Student: How does a nanobody grip a surface that mixes exposed leucines with so many glutamates and aspartates? The site is on the ferric uptake regulation protein from Eubacteriales.

The target sequence is: MPKYAEEILAAVTELQQHPTAEQVFLEMKREHPSIALGTVYKHLNGLAEEGLLLRITEQGSPDRYDRTERHDHLICSRCGKIADVHLPDIQSRIEHALGREILSYDLKIRYICPDCRKQEENNAEGGTQ

The starting nanobody is: QVQLQESGGGLVQAGGSLRLSCAASGSIFRFLDMGWYRQAPGKEREFVATISGSGVTRYADSVKGRFTISRDNAKNTVYLQMNSLKPEDTAVYYCAVERGYIRGNPNYVRYWGQGTQVTVSS

Predicted complex (target, then binder):
Amino acid sequence: MPKYAEEILAAVTELQQHPTAEQVFLEMKREHPSIALGTVYKHLNGLAEEGLLLRITEQGSPDRYDRTERHDHLICSRCGKIADVHLPDIQSRIEHALGREILSYDLKIRYICPDCRKQEENNAEGGTQ
Amino acid sequence: QVQLQESGGGLVQAGGSLRLSCAASGSIFRFLDMGWYRQAPGKEREFVATISGSGVTRYADSVKGRFTISRDNAKNTVYLQMNSLKPEDTAVYYCAVERGYIRGNPNYVRYWGQGTQVTVSS
């Protein structure tokens, strides 16, 4: 049993939402003040390889980690915030279009989140401040 | 490594019920996605049911409405309640630890149990 596995799994799946390795590291330091960030990276990536965590990669952003339960992700193109979404019947629609069964799919949906959309409205040229 | 031990198999008449149990080792059970698979003689091992760490379930079409997968995290145990059993349900049943993002495919199972025989007589 890897050292820290239960605590790291709890940090990712119970205590945080889509954390980065640094966010997990800060959580782990609460009980393990001398833990190194590299150790946390090693455990997170090992758990992802074992299929116990999902690693979410986005170009230009730190990797985030999540529970393995299937959810689709909305990713804000401005701030990178990830929201979970469940879209019914997507697998069936994909299978119909392909004419064959599939094992799984990953769906990342890029959008502008409500907070960032409100920020853009407030910052528009010639607008109020 | 997670060790898995199935129990509860046996002989039962068609229309009967049976409950399988699978005890898992270790402190991380509540985070594991678990599954049941079965293999009839001369056939490939096939998906029966899966339950995620958070309790989300999925079933093969052939067992929907008859079988129920459940878990007890305090006992590190996953269960398969099998009702309205048919002779075609006769198989060795295997407990499995799933690879979470690919569940229900025997080629991607992380760890297998030893199996327990279920025989349904007509």

Tutor: It has to cover the greasy side chains without stranding the charged ones, which give up water when buried. All the structures and outcomes here are computed, not measured. Numbering runs sequentially along each chain, with no antibody scheme.

Student: What happens with the binder's glycine 26 to arginine and serine 52 to histidine?

Tutor: The pair is predicted to destabilize the complex greatly. Gly26 has no steady contact in the starting design, and Ser52 just grazes the target's Glu69. The variant has no reliable pose, so crowding by either larger side chain is only a guess.

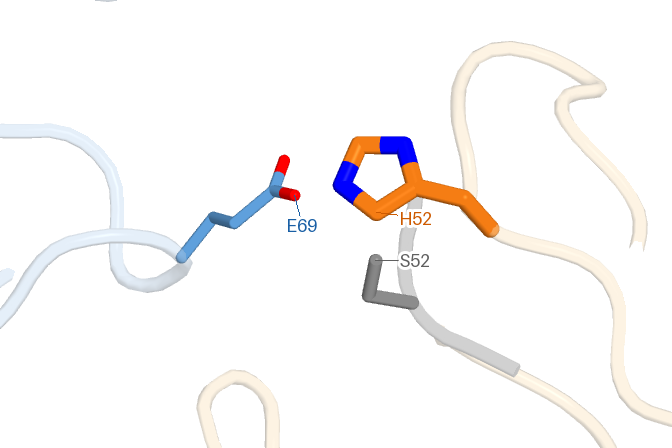
Serine 52 to histidine near the target's Glu69, with the old side chain gray, the new one orange and target residues blue. The close-ups each come from a single predicted structure, whose polar contacts are dashed; the description keeps to bonds found in a majority of the models.

Student: And glycine 26 to leucine with serine 54 to asparagine?

Tutor: By the model, this variant is far less likely to bind. Ser54 hydrogen-bonds to the target's Glu69 in the baseline, while the variant cannot be placed with confidence. Asparagine may fit that bond poorly, or the loop may need the flexibility of Gly26, which both variants so far replace.

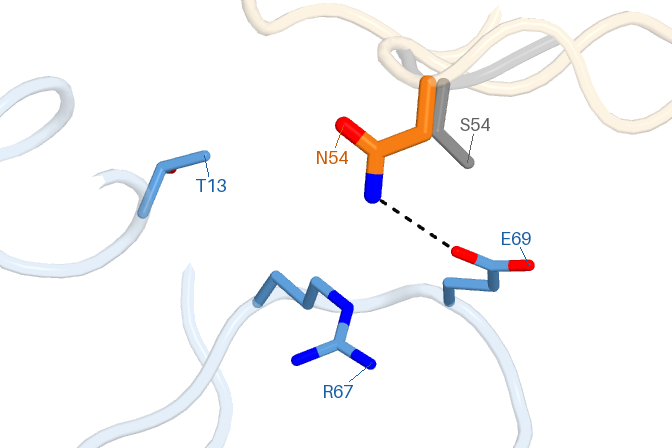
Serine 54 to asparagine, with the target's Thr13, Arg67 and Glu69.

Student: What about tyrosine 111 to arginine?

Tutor: It is predicted to be harmless, with no gain either. Tyr111 only brushes the target's Glu50, and arginine finds no lasting partner. A positive charge near an acidic surface does not automatically make a salt bridge.

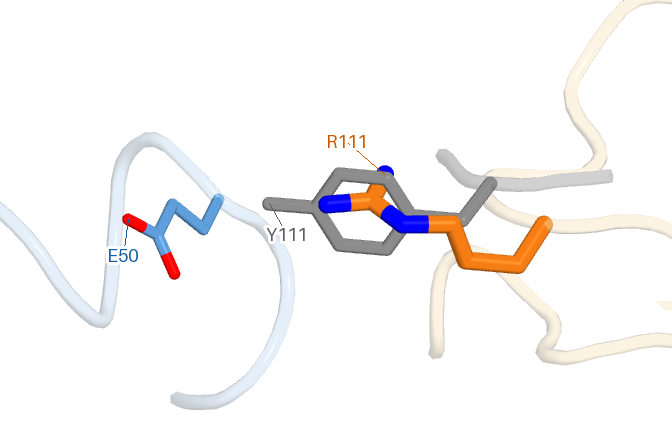
Tyrosine 111 to arginine near the target's Glu50.

Student: Suppose we make arginine 99 to tyrosine and arginine 110 to glutamate.

Tutor: That is predicted to be very harmful. In the baseline, Arg99 hydrogen-bonds to the backbone of the target's Glu49, and Arg110 holds Glu50 through packing, a backbone hydrogen bond and a salt bridge. No convincing pose remains. Removing two cations and putting an acid beside Glu50 plausibly causes repulsion, though the substitutions cannot be judged separately.

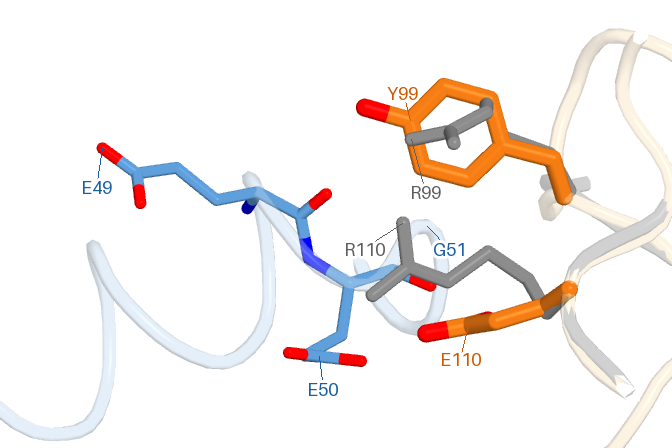
Arginine 99 to tyrosine and arginine 110 to glutamate, laid onto the earlier pose beside the target's Glu49, Glu50 and Gly51.

Student: How about isoleucine 28 to leucine with aspartate 33 to asparagine?

Tutor: The model makes this variant less likely to bind. Ile28 nestles against the target's Met1, Ala5, Glu6 and Leu9, and Asp33 hydrogen-bonds to its Thr68. Both substitutions preserve size, yet the new pose is too uncertain to show which one matters.

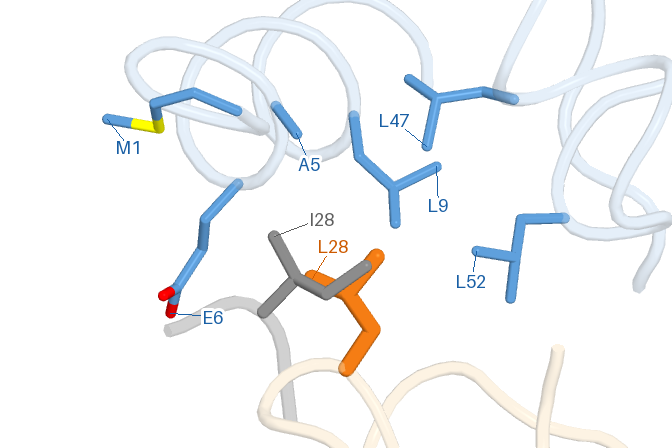
Isoleucine 28 to leucine, with the target's Met1, Ala5, Glu6 and Leu9.

Student: What do serine 27 to aspartate and serine 54 to threonine do?

Tutor: Predicted stability is essentially unchanged. Position 27 trades a hydrogen bond to the target's Glu6 for simple packing. Thr54 keeps the hydroxyl bond to Glu69 and also rests against that residue, as the binder's Ser52 now does. Small gains and losses may cancel, and the baseline stays.

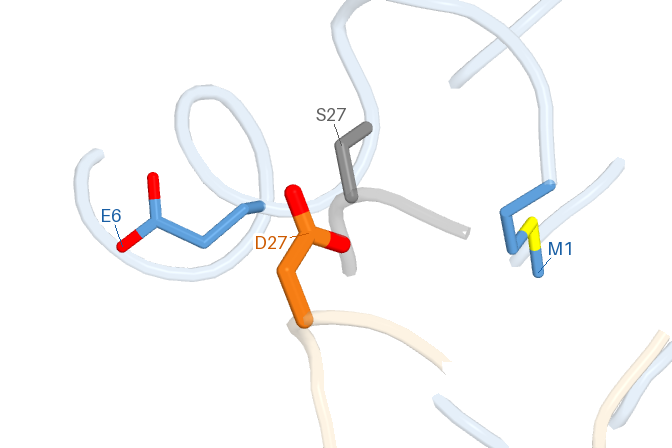
Serine 27 to aspartate beside the target's Met1 and Glu6.

Student: Now tyrosine 108 to phenylalanine with arginine 110 to alanine?

Tutor: Together they are predicted to stabilize the complex, and this becomes the baseline. Tyr108 hardly reaches the target's Leu103, whereas Phe108, lacking the polar hydroxyl, packs against it. Ala110 gives up the bonds to Glu50 and only skims Glu50 and Leu52. The binder's Ser52, Arg99 and Tyr101 gain packing on the target's Glu69, Gly51 and Arg70, respectively. Closer fit may outweigh the lost salt bridge, but neither substitution can take sole credit.

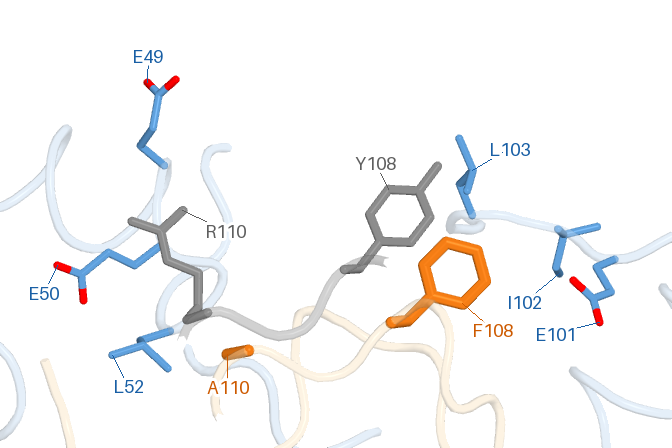
Tyrosine 108 to phenylalanine and arginine 110 to alanine, with the target's Glu50, Leu52 and Leu103.

Student: What follows from glycine 100 to serine and asparagine 105 to serine?

Tutor: These are predicted to be harmful. Ser100 keeps glycine's backbone hydrogen bond to the target's Gly51 and adds another, but Ser105 loses asparagine's bond to the target's Glu101. The binder's Arg99 also releases Glu49, and its Ile102 leaves the target's Gln91 and Ile102. The losses suggest that CDR3, the third binding loop, shifts.

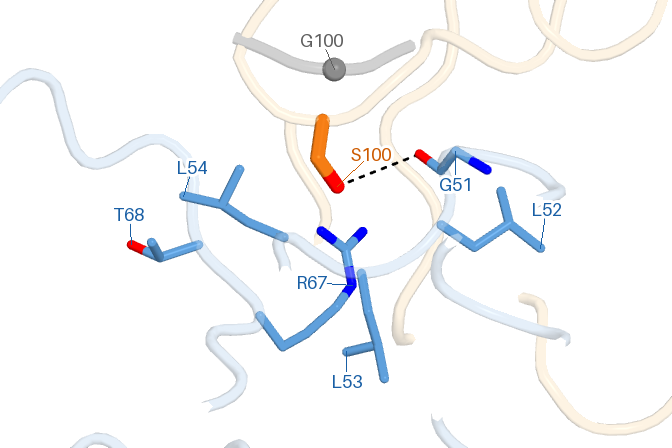
Glycine 100 to serine, with the target's Gly51, Leu52 and Thr68.

Student: And isoleucine 28 to valine with serine 52 to isoleucine?

Tutor: A large destabilization is predicted. The baseline has Ile28 on the target's Ala5, Glu6 and Leu9, and Ser52 hydrogen-bonded to Glu69, but the variant has no dependable pose. Valine offers less packing surface and isoleucine has no hydroxyl, so either could be responsible.

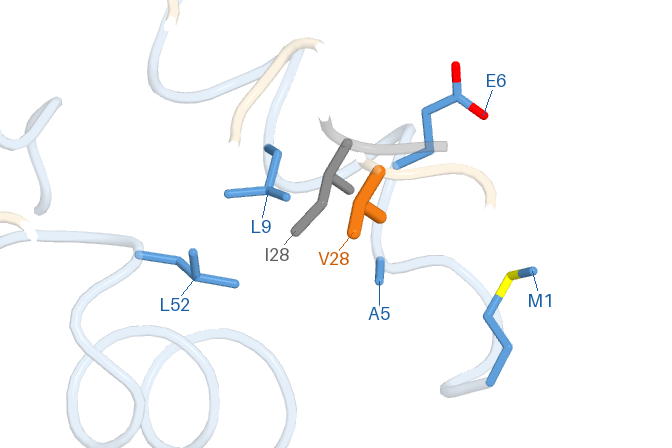
Isoleucine 28 to valine, with the target's Ala5, Glu6 and Leu9.

Student: What about phenylalanine 31 to proline?

Tutor: Binding becomes far less likely, by the model. Phe31 lies across Glu6, Leu9, Ala10 and Thr13 on a target helix, and with proline no clear pose emerges. Proline probably cannot cover that patch, and it may also distort the loop.

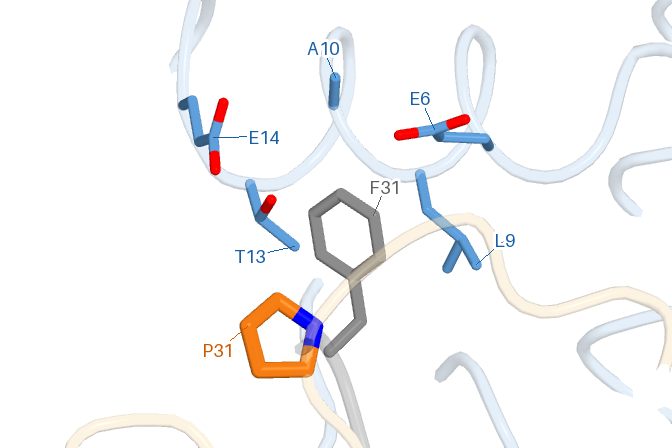
Phenylalanine 31 to proline, laid onto the earlier pose beside the target's Glu6, Leu9, Ala10 and Thr13.

Student: What does aspartate 33 to asparagine do by itself?

Tutor: It is predicted to be helpful, and it joins the baseline. Asp33 now sits close to the like charge of the target's Glu69. Neutral Asn33 hydrogen-bonds to both the side chain and backbone of Thr68, although the binder's Ser52 and Ile102 lose some packing. Relieving repulsion while keeping a polar group seems the likely benefit. This casts suspicion on Leu28 in the earlier pairing, though the baseline has changed since.

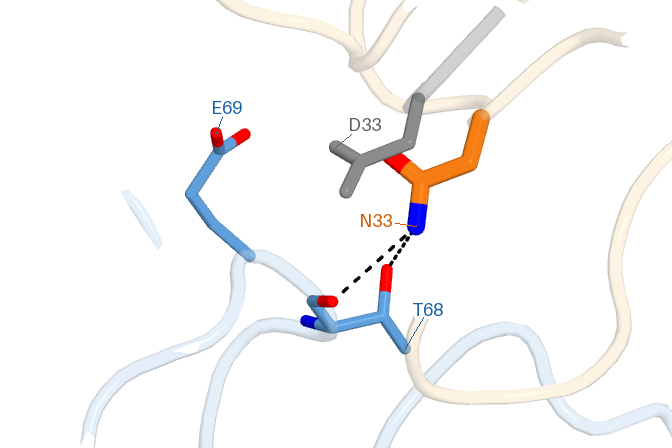
Aspartate 33 to asparagine beside the target's Thr68 and Glu69.

Student: How do serine 52 to lysine and valine 56 to histidine fare?

Tutor: They are predicted to destabilize the complex. Lys52 leans on the target's Glu69 without serine's hydrogen bond, and His56 loses valine's faint touch there. The binder's Ile102 and Arg103 gain contacts with the target's Gln91, but apparently too little to compensate, and Phe31 slips off Thr13.

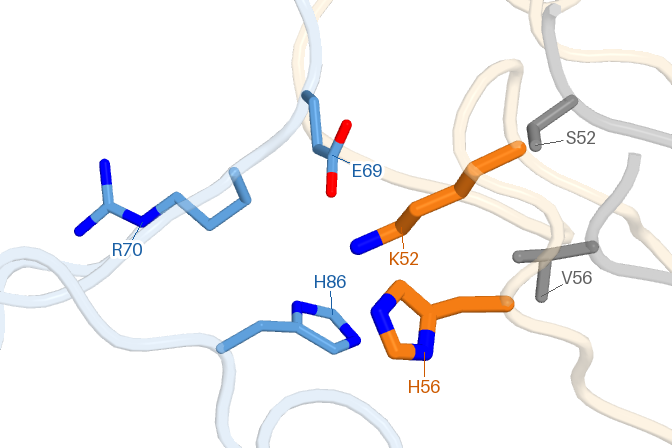
Serine 52 to lysine and valine 56 to histidine, with the target's Glu69, Arg70 and His86.

Student: And leucine 32 to aspartate?

Tutor: The prediction is severely harmful. The binder's Leu32 packs against the target's Leu52, and the aspartate variant has no trustworthy pose. A carboxylate there would presumably shed water with no polar partner in return.

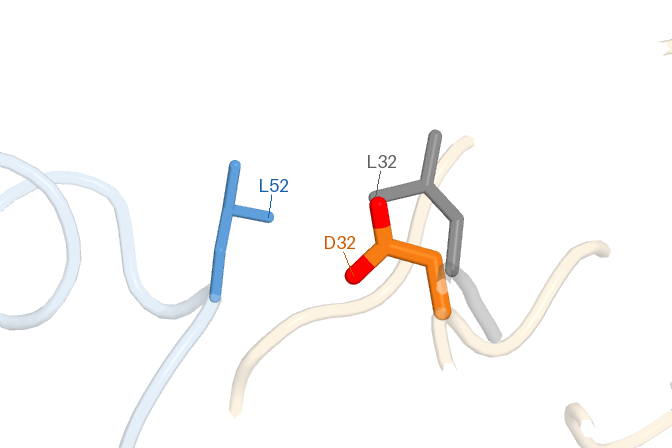
Leucine 32 to aspartate, laid onto the earlier pose beside the target's Leu52.

Student: What about serine 27 to aspartate with tyrosine 101 to arginine?

Tutor: This variant is more likely to bind, by the model, and becomes the baseline. Position 27 rests on the target's Glu6 either way. Arg101 keeps tyrosine's packing on the target's Leu54, Thr68, Glu69 and Arg70. Where tyrosine bonds to the backbone of His71, arginine bonds to His71 and the backbones of Arg67, Thr68 and Glu69, and forms salt bridges with Asp66 and Asp106.

Elsewhere, the binder's Arg58 gains a salt bridge to the target's Asp89, Asn33 loses its bond to the Thr68 backbone, and Phe31 trades Thr13 for Glu6. Arg101 looks like the main contributor, since its guanidinium suits a site lined with oxygens, but no variant isolates it.

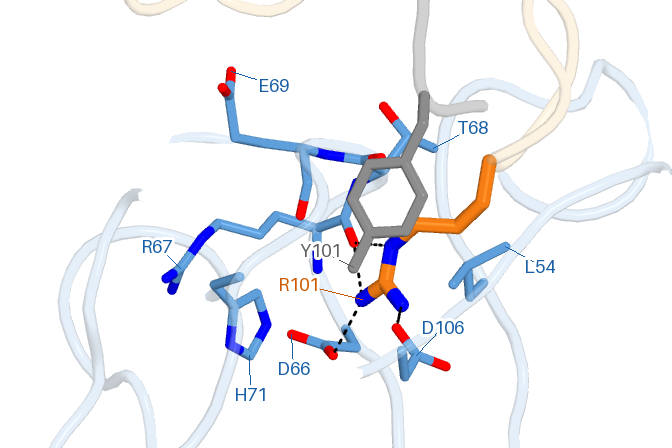
Tyrosine 101 to arginine, with the target's Leu54, Asp66, Thr68, Glu69, His71 and Asp106.

Student: What happens with phenylalanine 31 to aspartate?

Tutor: It is predicted to destabilize the complex sharply. The ring covers the target's Glu6, Leu9 and Ala10, while aspartate leaves the pose unresolved. As with proline, losing that broad nonpolar face is the likely cause, and repulsion from Glu6 may add to it.

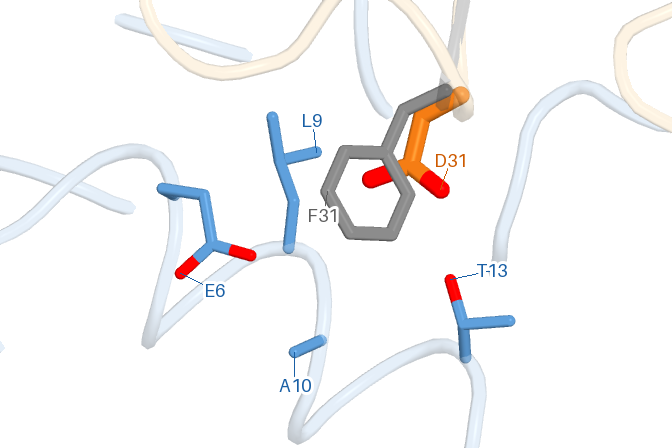
Phenylalanine 31 to aspartate, laid onto the earlier pose beside the target's Glu6, Leu9 and Ala10.

Student: And aspartate 27 to serine with asparagine 33 to proline?

Tutor: The combination is predicted to be harmful. Ser27 touches the target's Glu6 just as aspartate does, but Pro33 scarcely meets Thr68 and loses asparagine's hydrogen bond. That points toward proline, without proving it.

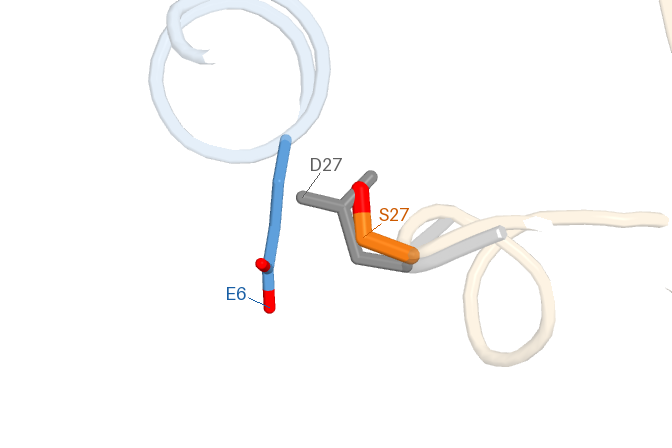
Aspartate 27 to serine beside the target's Glu6.

Student: What does serine 52 to lysine do alone?

Tutor: The model finds it much less likely to bind. Lysine again replaces the hydrogen bond to the target's Glu69 with mere packing, and here it brings its charge close to the target's Arg70. The binder's Gly53 loses its backbone bond to Glu69, and Arg58 parts from Asp89. Taken with the histidine and isoleucine variants, this suggests the position needs something small and polar.

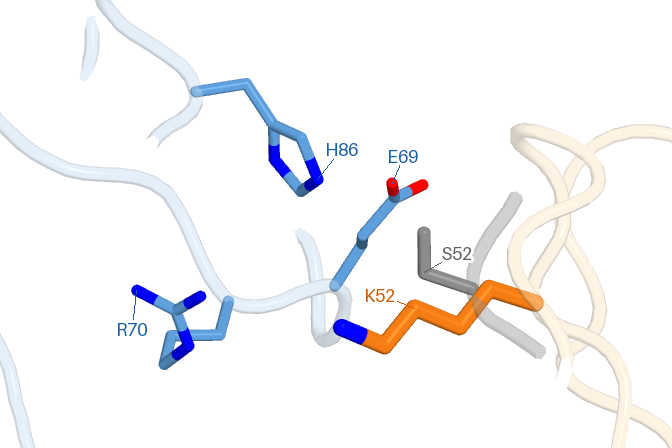
Serine 52 to lysine, with the target's Glu69, Arg70 and His86.

Student: Which design comes out best overall?

Tutor: The one carrying serine 27 to aspartate, aspartate 33 to asparagine, tyrosine 101 to arginine, tyrosine 108 to phenylalanine and arginine 110 to alanine. It is predicted to be far more likely to bind than the start, and its modelled interface is confident.

Its sequence is: QVQLQESGGGLVQAGGSLRLSCAASGDIFRFLNMGWYRQAPGKEREFVATISGSGVTRYADSVKGRFTISRDNAKNTVYLQMNSLKPEDTAVYYCAVERGRIRGNPNFVAYWGQGTQVTVSS

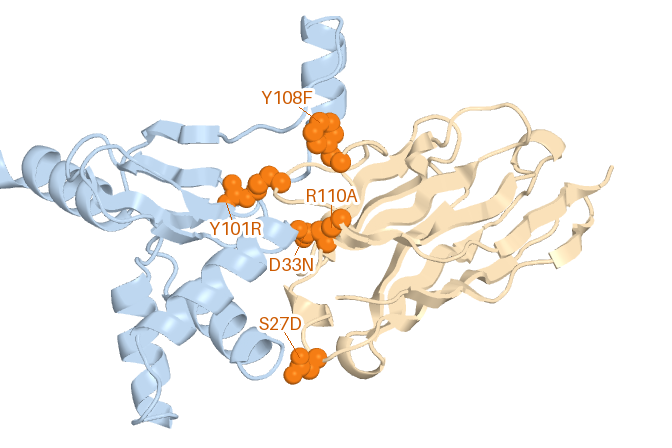
The whole final complex, with the target pale blue, the binder pale orange and the side chains that differ from the start as orange spheres.

Student: So what does this target want from a binder?

Tutor: The predictions favor nonpolar side chains on its greasy patches: the binder's Ile28 and Phe31 on the helix around Leu9, Leu32 on Leu52, and Phe108 on Leu103. At the target's Thr68 and Glu69, they favor compact, neutral hydrogen bonders, namely Asn33, Ser52 and serine or threonine at 54. Arginine suits positions where it reaches specific oxygens, with Arg101 at the target's Asp66 and Asp106, Arg58 at Asp89, Arg30 at Glu6 and Arg99 at the backbone of Glu49 and Glu50. The salt bridge from position 110 appears dispensable.

They disfavor acids at binder positions 31, 32 and 33, proline at 31 and probably 33, and bulk at 52. Even on this acidic surface, added positive charge looks useful only where the side chain fits and finds a partner.